# A nanobody against a DsrE family protein

The surface this nanobody covers combines loops, strands and helices of a DsrE family protein from an unclassified Allobranchiibius, with charged and nonpolar side chains lying close together. All structures and binding effects here are computed, and none has been measured.

Target sequence: MRIPDDQDPSVVMHLPDQTTLAAGLLSATNMRRELGQETVIEIVVQGAAVRHLCNDSDLSSTIKKTLLHGCTVAACGNSLRAQNLDPQLLIDGINVVPSAVAYVAQRQWRGAAYVRL

Starting nanobody: EVQLVESGGGLVQAGGSLGLSCSASGLNVKNYFNGWYRQAPGKQREFVARIVRNGVTNYADTVKGRFTISRDNAKNTVYLQMNSLKPEDTAVYYCSSRSLLGDRYWGQGTLVTVSS

Predicted structure:
Amino acid sequence: MRIPDDQDPSVVMHLPDQTTLAAGLLSATNMRRELGQETVIEIVVQGAAVRHLCNDSDLSSTIKKTLLHGCTVAACGNSLRAQNLDPQLLIDGINVVPSAVAYVAQRQWRGAAYVRL
Amino acid sequence: EVQLVESGGGLVQAGGSLGLSCSASGLNVKNYFNGWYRQAPGKQREFVARIVRNGVTNYADTVKGRFTISRDNAKNTVYLQMNSLKPEDTAVYYCSSRSLLGDRYWGQGTLVTVSS
Repeated sequence: MRIPDDQDPSVVMHLPDQTTLAAGLLSATNMRRELGQETVIEIVVQGAAVRHLCNDSDLSSTIKKTLLHGCTVAACGNSLRAQNLDPQLLIDGINVVPSAVAYVAQRQWRGAAYVRL
Repeated sequence: EVQLVESGGGLVQAGGSLGLSCSASGLNVKNYFNGWYRQAPGKQREFVARIVRNGVTNYADTVKGRFTISRDNAKNTVYLQMNSLKPEDTAVYYCSSRSLLGDRYWGQGTLVTVSS
């Protein structure tokens, strides 16, 4: 049974730069609390900010906490290449998408709410 | 062709336990968000549990602590262990798989009846 418009409520939080990343991660936790467990909350990171998604990042524990709250995190593949970052260095559980902006657009076409900080 | 096939439904007494399985073909469950949903007669389908690609789980508040979702990637199967069952858990249970982009597949459902 396939029904393309039968989607969970969902939010894509777009973090295009590193200056709001820590605040964005905390906001995702608050969003989970307010929107309930059924909501799909996706964090999409691009640009130089993808460097903070690695295991050696100062934000590693915050990212792991965000993942444990059932949020997902996606790194822009184009950004990882631009930063010369091996995807194997990413914190376990982070998804890689080819292009963050294309992914954000495609999620919105499927009804995801867009949030940018 | 993607197929999701639920099994394990049946009649169980309140306070009892029941395990559901969802066998997948045409996709690898490890690459999908996998979930269980349920629909009682006359009600809308509601979220029960989800397991995302990295293994993190979400549960509806009404089942948290009683139900456990799990996944066996080698068997391409998603499970729902239901403990401490209540009559209000009576419903048709559906498994679902969703791609990152939001393409969603559903099983045909399996009936769970919890008697008092």

Numbering runs sequentially along each chain, without an antibody scheme. Substitutions are always in the binder, and target residues are marked as such. Each candidate is compared with the parent sequence, the best design up to that point.

## CDR3 and the target's loops and helices

What does Arg104Thr do in CDR3?

Prediction: A loss of binding is expected. Arg104 forms a salt bridge with target Asp8 and a hydrogen bond to the backbone of target Asp6. Threonine, short and uncharged, only grazes the target, which probably outweighs the new packing by binder Phe33 and Leu101.

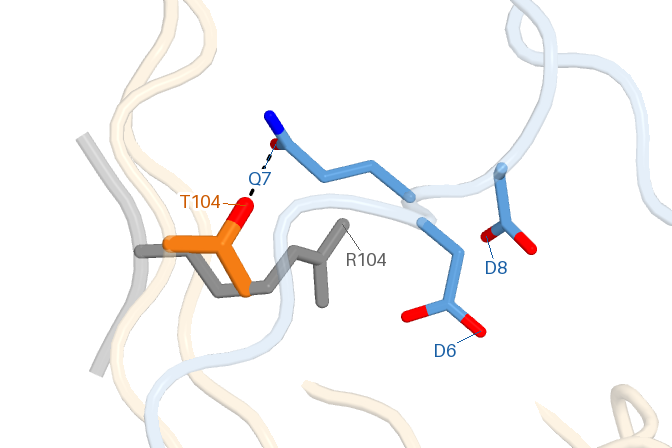
Arg104Thr near target Asp6, Gln7 and Asp8, with the old side chain gray, the new one orange and target residues blue. In every panel, a dashed line is a polar contact in that particular model; the text follows the consensus of the predictions, so the two can differ.

How does the neighboring charge reversal, Asp103Lys, fare?

Prediction: This candidate is far less likely to bind, by the model. Asp103 pairs with Arg110 on a target helix, and with lysine the binder finds no reliable placement. Charge repulsion may contribute, though no dependable structure confirms it.

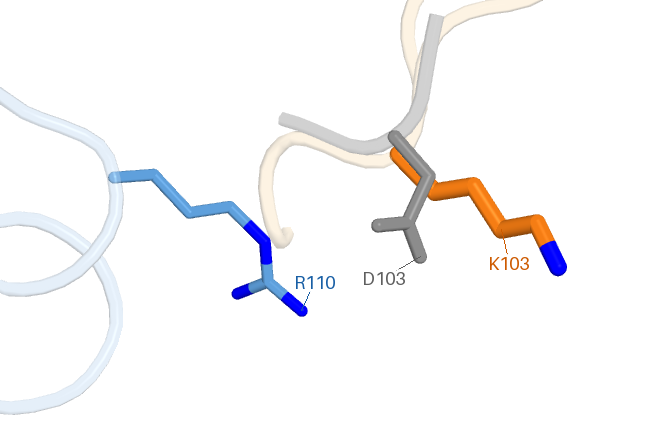
Asp103Lys beside target Arg110.

What follows from Leu100Met, also in CDR3?

Prediction: It scores level with the parent sequence. Like leucine, methionine rests against target Asn95 and Tyr103 and keeps the backbone hydrogen bond to that tyrosine, so either flexible, nonpolar side chain seems to fit. Elsewhere, contacts are both gained and lost.

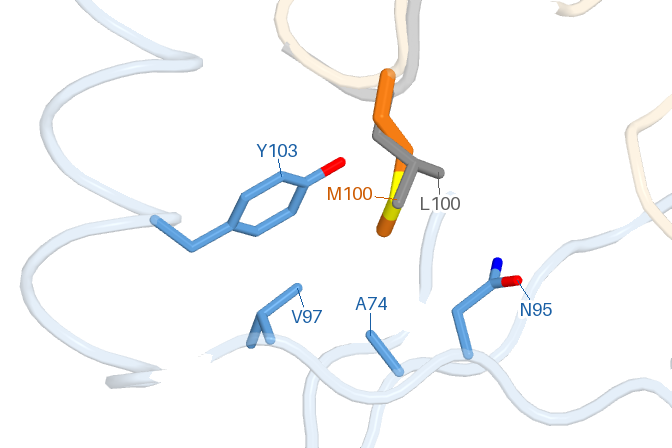
Leu100Met among target Ala74, Asn95, Val97 and Tyr103.

What happens when Leu100Phe is combined with Arg104Ser?

Prediction: The pair brings a large predicted loss. Phenylalanine keeps leucine's contacts, but serine gives up the bonds to target Asp6 and Asp8. Binder Arg98 also loses its salt bridge to target Glu42, and binder Leu101 its backbone bond to target Arg107. Removing Arg104 plausibly contributes, but the ring's share is unknown.

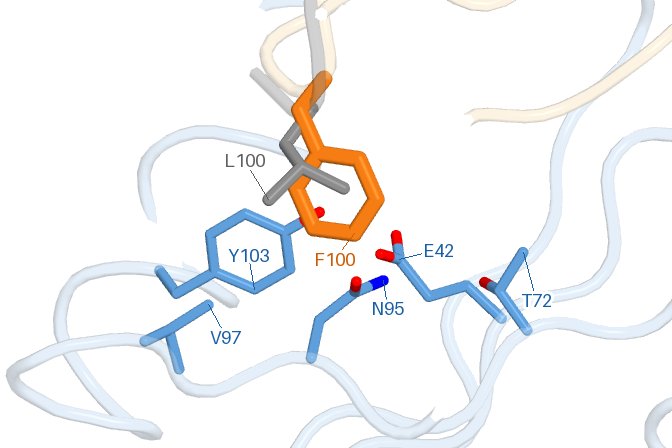
Leu100Phe with target Glu42, Thr72, Asn95, Val97 and Tyr103.

## CDR2 and the loops facing it

How does Arg50Tyr in CDR2 affect the complex?

Prediction: It is predicted to impair binding severely. Although close to the positive target Arg32, Arg50 bridges to target Asp8 and hydrogen-bonds to the backbone of target Gln37 and Glu38. With tyrosine, the model cannot settle on a complex, suggesting that a neutral ring cannot replace this charged link between loops.

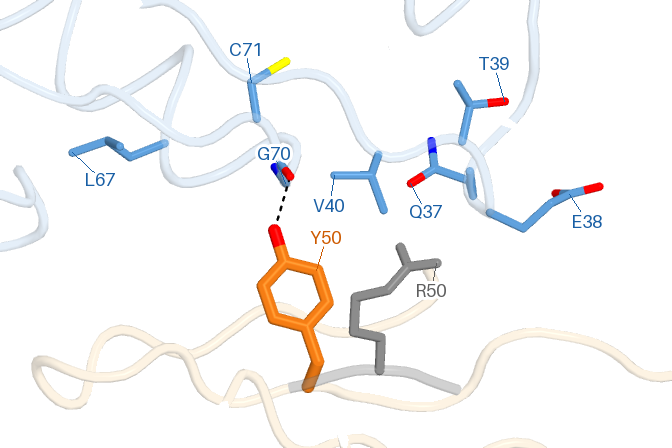
Arg50Tyr near target Gln37, Glu38, Thr39, Val40 and Gly70.

What comes of Val52Leu, further along CDR2?

Prediction: The substitution is expected to help. Valine makes no consistent target contact, whereas the longer leucine reaches target Gly70. Glycine has no side chain, so it likely leaves a stretch of backbone open for a nonpolar group to cover. Leu52 joins the parent sequence.

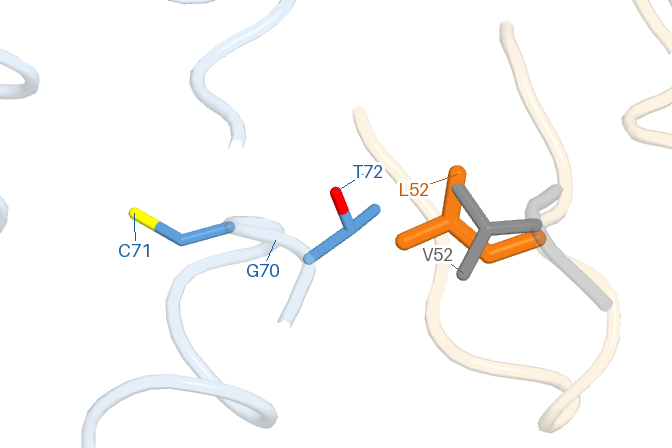
Val52Leu beside target Gly70, Cys71 and Thr72.

How do Asn58Leu and Tyr59Gln perform together in CDR2?

Prediction: They give a predicted gain. In this parent sequence Asn58 only skims the target, while leucine settles against target Arg32 and Gly70. Position 59 brushes target Gln37 before and after. The new packing is a plausible cause, although this pair cannot separate the two effects. Both substitutions carry forward.

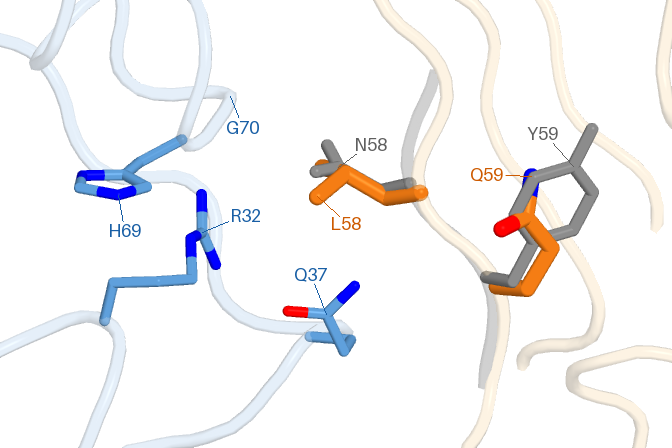
Asn58Leu and Tyr59Gln with target Arg32, Gln37, His69 and Gly70.

What about Gln59Leu at the second of those positions?

Prediction: No real change is expected. Leucine, like glutamine, has only glancing contact with target Gln37, probably too little for its chemistry to matter. The salt bridge from binder Arg98 to target Glu42 disappears without evident cost. Gln59 stays.

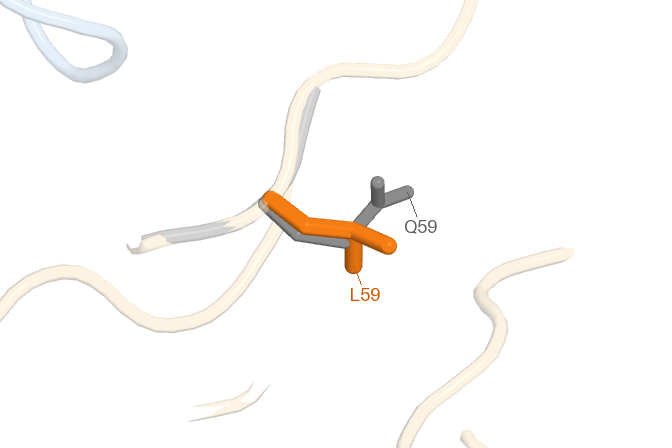
Gln59Leu, with no target residue close enough to draw.

## Side chains facing the target's helices

What does Asp103Lys do in CDR3 of the current parent sequence?

Prediction: It scores about the same as the parent sequence. The salt bridge to target Arg110 dwindles to a faint contact and binder Arg98 releases target Glu42, while binder Arg104 gains a bond to the backbone of target Asp6. The contacts do not explain the contrast with the earlier result. Perhaps the altered CDR2 makes the aspartate dispensable. Asp103 is retained.

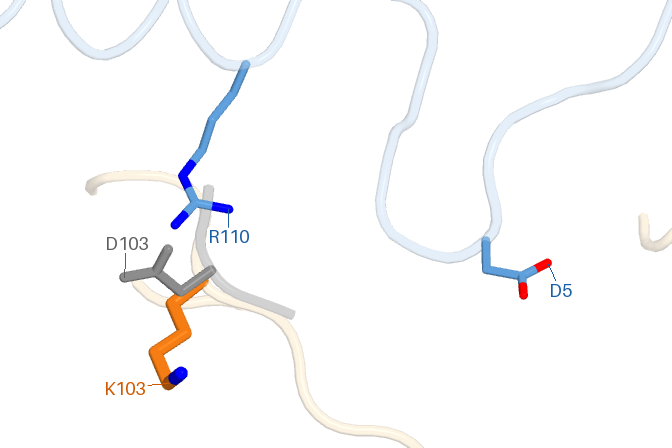
Asp103Lys with target Asp5 and Arg110.

How does Leu58Tyr play out in CDR2?

Prediction: The candidate scores far below the parent sequence. Leucine lies against both target Arg32 and Gly70, but tyrosine keeps only the glycine contact. The larger, rigid ring may fit poorly between helix and loop.

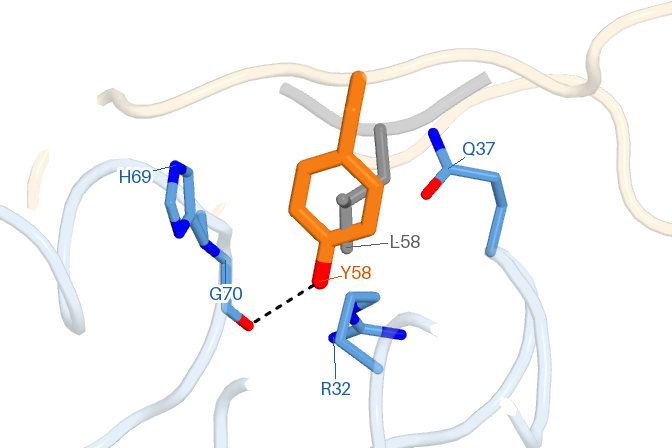
Leu58Tyr among target Arg32, Gln37, His69 and Gly70.

What results from Leu100Val with Arg104Leu in CDR3?

Prediction: Together they are expected to hurt badly. The shorter valine keeps its packing and backbone bond with target Tyr103 but no longer reaches target Asn95. Leucine at 104 cannot form the salt bridge to target Asp8. Either loss could matter, and the second fits the other replacements of Arg104.

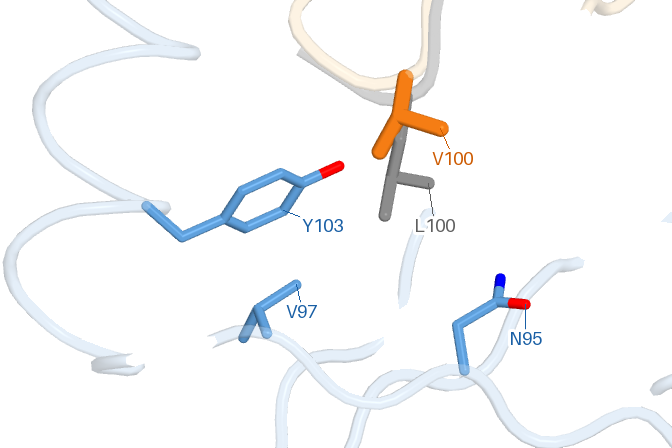
Leu100Val beside target Asn95, Val97 and Tyr103.

How does Leu52Tyr in CDR2 combine with Leu100Met in CDR3?

Prediction: Modelled binding is essentially unchanged. Tyrosine still covers target Gly70, adds a hydrogen bond to its backbone and reaches target Thr72, while methionine again preserves leucine's contacts. Binder Leu101 gains contact with target Arg110, but binder Leu58 loses target Arg32, so the changes may cancel. Neither substitution is kept.

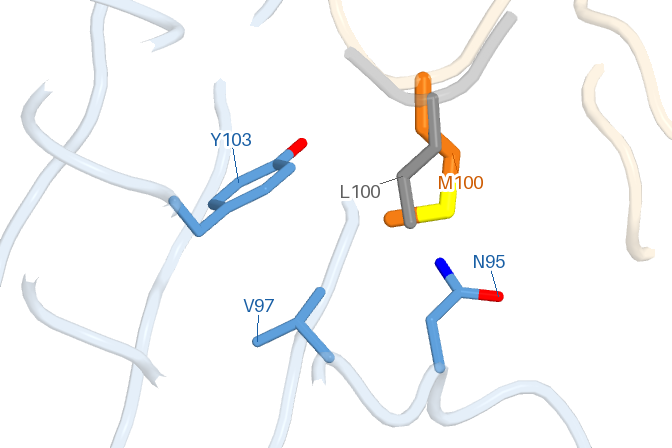
Leu100Met next to target Asn95, Val97 and Tyr103.

## CDR1, CDR3 and the target's strands

What is the effect of Arg98Tyr in CDR3?

Prediction: It is expected neither to help nor to hurt. Arg98 pairs with Glu42 on a target strand but sits near the like-charged target Arg107, which may offset the benefit. Tyrosine instead hydrogen-bonds to target Asp8, and binder Leu100 shifts from target Asn95 and Tyr103 to target Val40, Glu42 and Arg107. Arg98 remains.

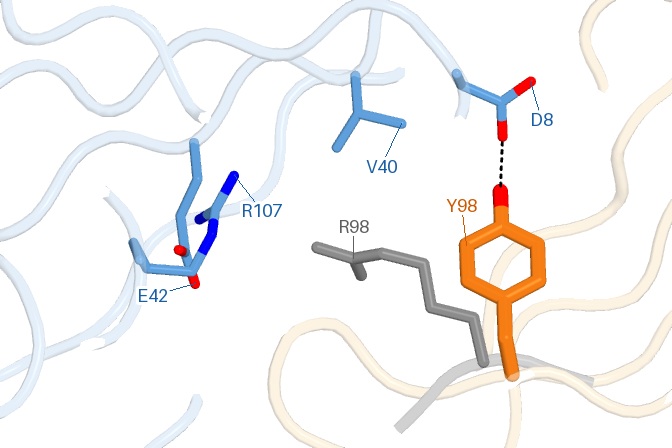
Arg98Tyr with target Asp8, Val40, Glu42 and Arg107.

What if Phe33Pro in CDR1 accompanies Arg98Gln?

Prediction: The candidate is about as likely to bind, by the model. Proline gives up phenylalanine's packing against target Thr72, and glutamine drops both the Glu42 bridge and the like-charge encounter on the target. Binder Leu100 leaves target Asn95 and Tyr103, and both it and binder Leu101 lean on target Arg107, which may compensate. The parent sequence stands.

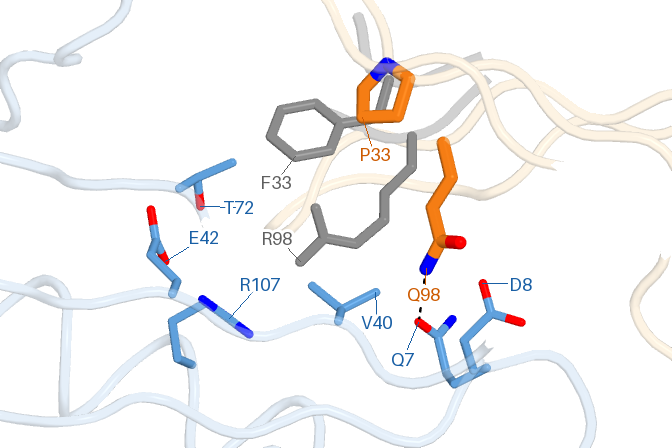
Arg98Gln and Phe33Pro with target Gln7, Asp8, Val40, Glu42, Thr72 and Arg107.

## The edge and center of the CDR2 contact

What does Asn54Ile do in CDR2?

Prediction: There is no appreciable predicted gain or loss. Asparagine lightly brushes target Leu67 and Gly93, and isoleucine presses against both. A nonpolar side chain should suit the target leucine, and the contacts do not explain why it brings no benefit. Asn54 stays.

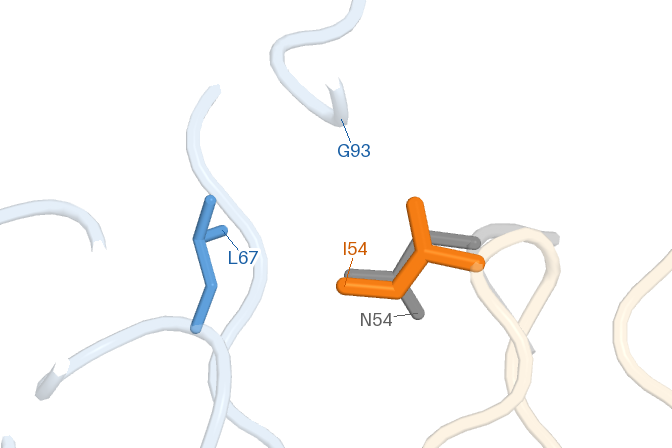
Asn54Ile beside target Leu67 and Gly93.

How do Gln59Tyr in CDR2 and Ser99Thr in CDR3 fare?

Prediction: They score on a par with the parent sequence. The restored tyrosine only grazes target Gln37, as glutamine does, and neither residue at 99 makes a lasting contact. Binder Arg98 again loses target Glu42. Neither substitution is adopted, and the result indirectly points to Leu58 as the source of the earlier paired gain.

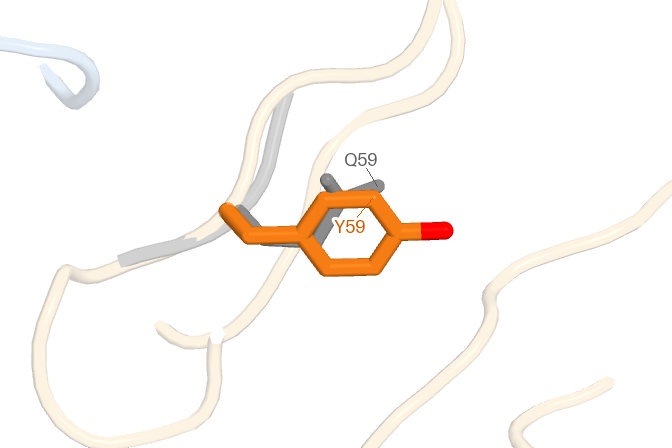
Gln59Tyr, with no target residue near enough to be shown.

What follows from Arg50Asn with Leu52Lys in CDR2?

Prediction: Binding is predicted to suffer greatly, and no trustworthy complex emerges. In the parent sequence, Arg50 holds target Asp8 and the backbone of target Glu38, while Leu52 covers target Gly70. Asparagine lacks arginine's reach and charge, and lysine puts a charge at a packing site. Either could be responsible, though replacing Arg50 alone was also damaging.

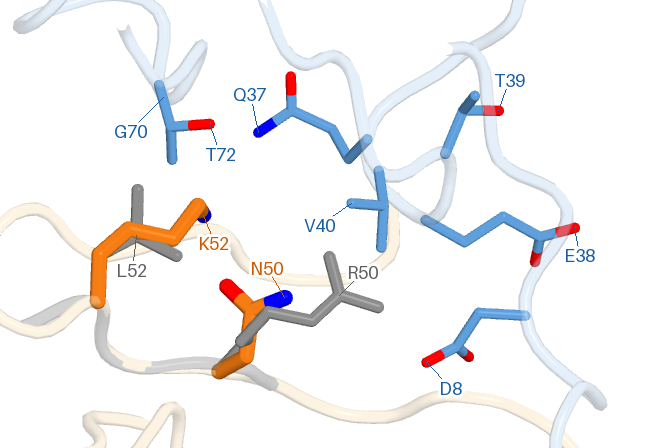
Arg50Asn and Leu52Lys, laid onto the earlier design's pose, with target Asp8, Gln37, Glu38, Gly70 and Thr72.

## What this target wants from a binder

The best design carries Val52Leu, Asn58Leu and Tyr59Gln. It shows a large predicted gain over the start, with a confidently modelled interface.

Final nanobody: EVQLVESGGGLVQAGGSLGLSCSASGLNVKNYFNGWYRQAPGKQREFVARILRNGVTLQADTVKGRFTISRDNAKNTVYLQMNSLKPEDTAVYYCSSRSLLGDRYWGQGTLVTVSS

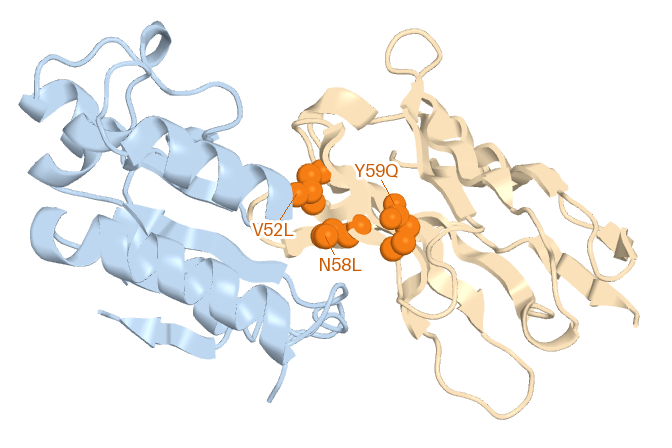
The whole final complex, with the target pale blue, the binder pale orange and the side chains that differ from the start as orange spheres.

The predictions favor arginines at binder positions 50 and 104, both paired with target Asp8. Every candidate replacing either scores lower. They also favor leucines at 52 and 58, covering target Gly70 and, from 58, target Arg32. Tyrosine appears tolerated at 52 but is best avoided at 58.

At binder position 100, leucine or methionine suits target Asn95 and Tyr103. Phenylalanine and valine remain uncertain, since each comes only with the loss of Arg104. Binder Leu101 and the framework residues Tyr37 and Phe47 also contact the target, but are never varied.

Binder positions 33, 54, 59, 98 and 99 look more permissive among the residues tried. Aspartate is the safer choice at 103, opposite target Arg110, because the predicted cost of lysine depends on the parent sequence. Above all, the predictions favor keeping positive charge around target Asp8 and adding modest nonpolar bulk over target Gly70.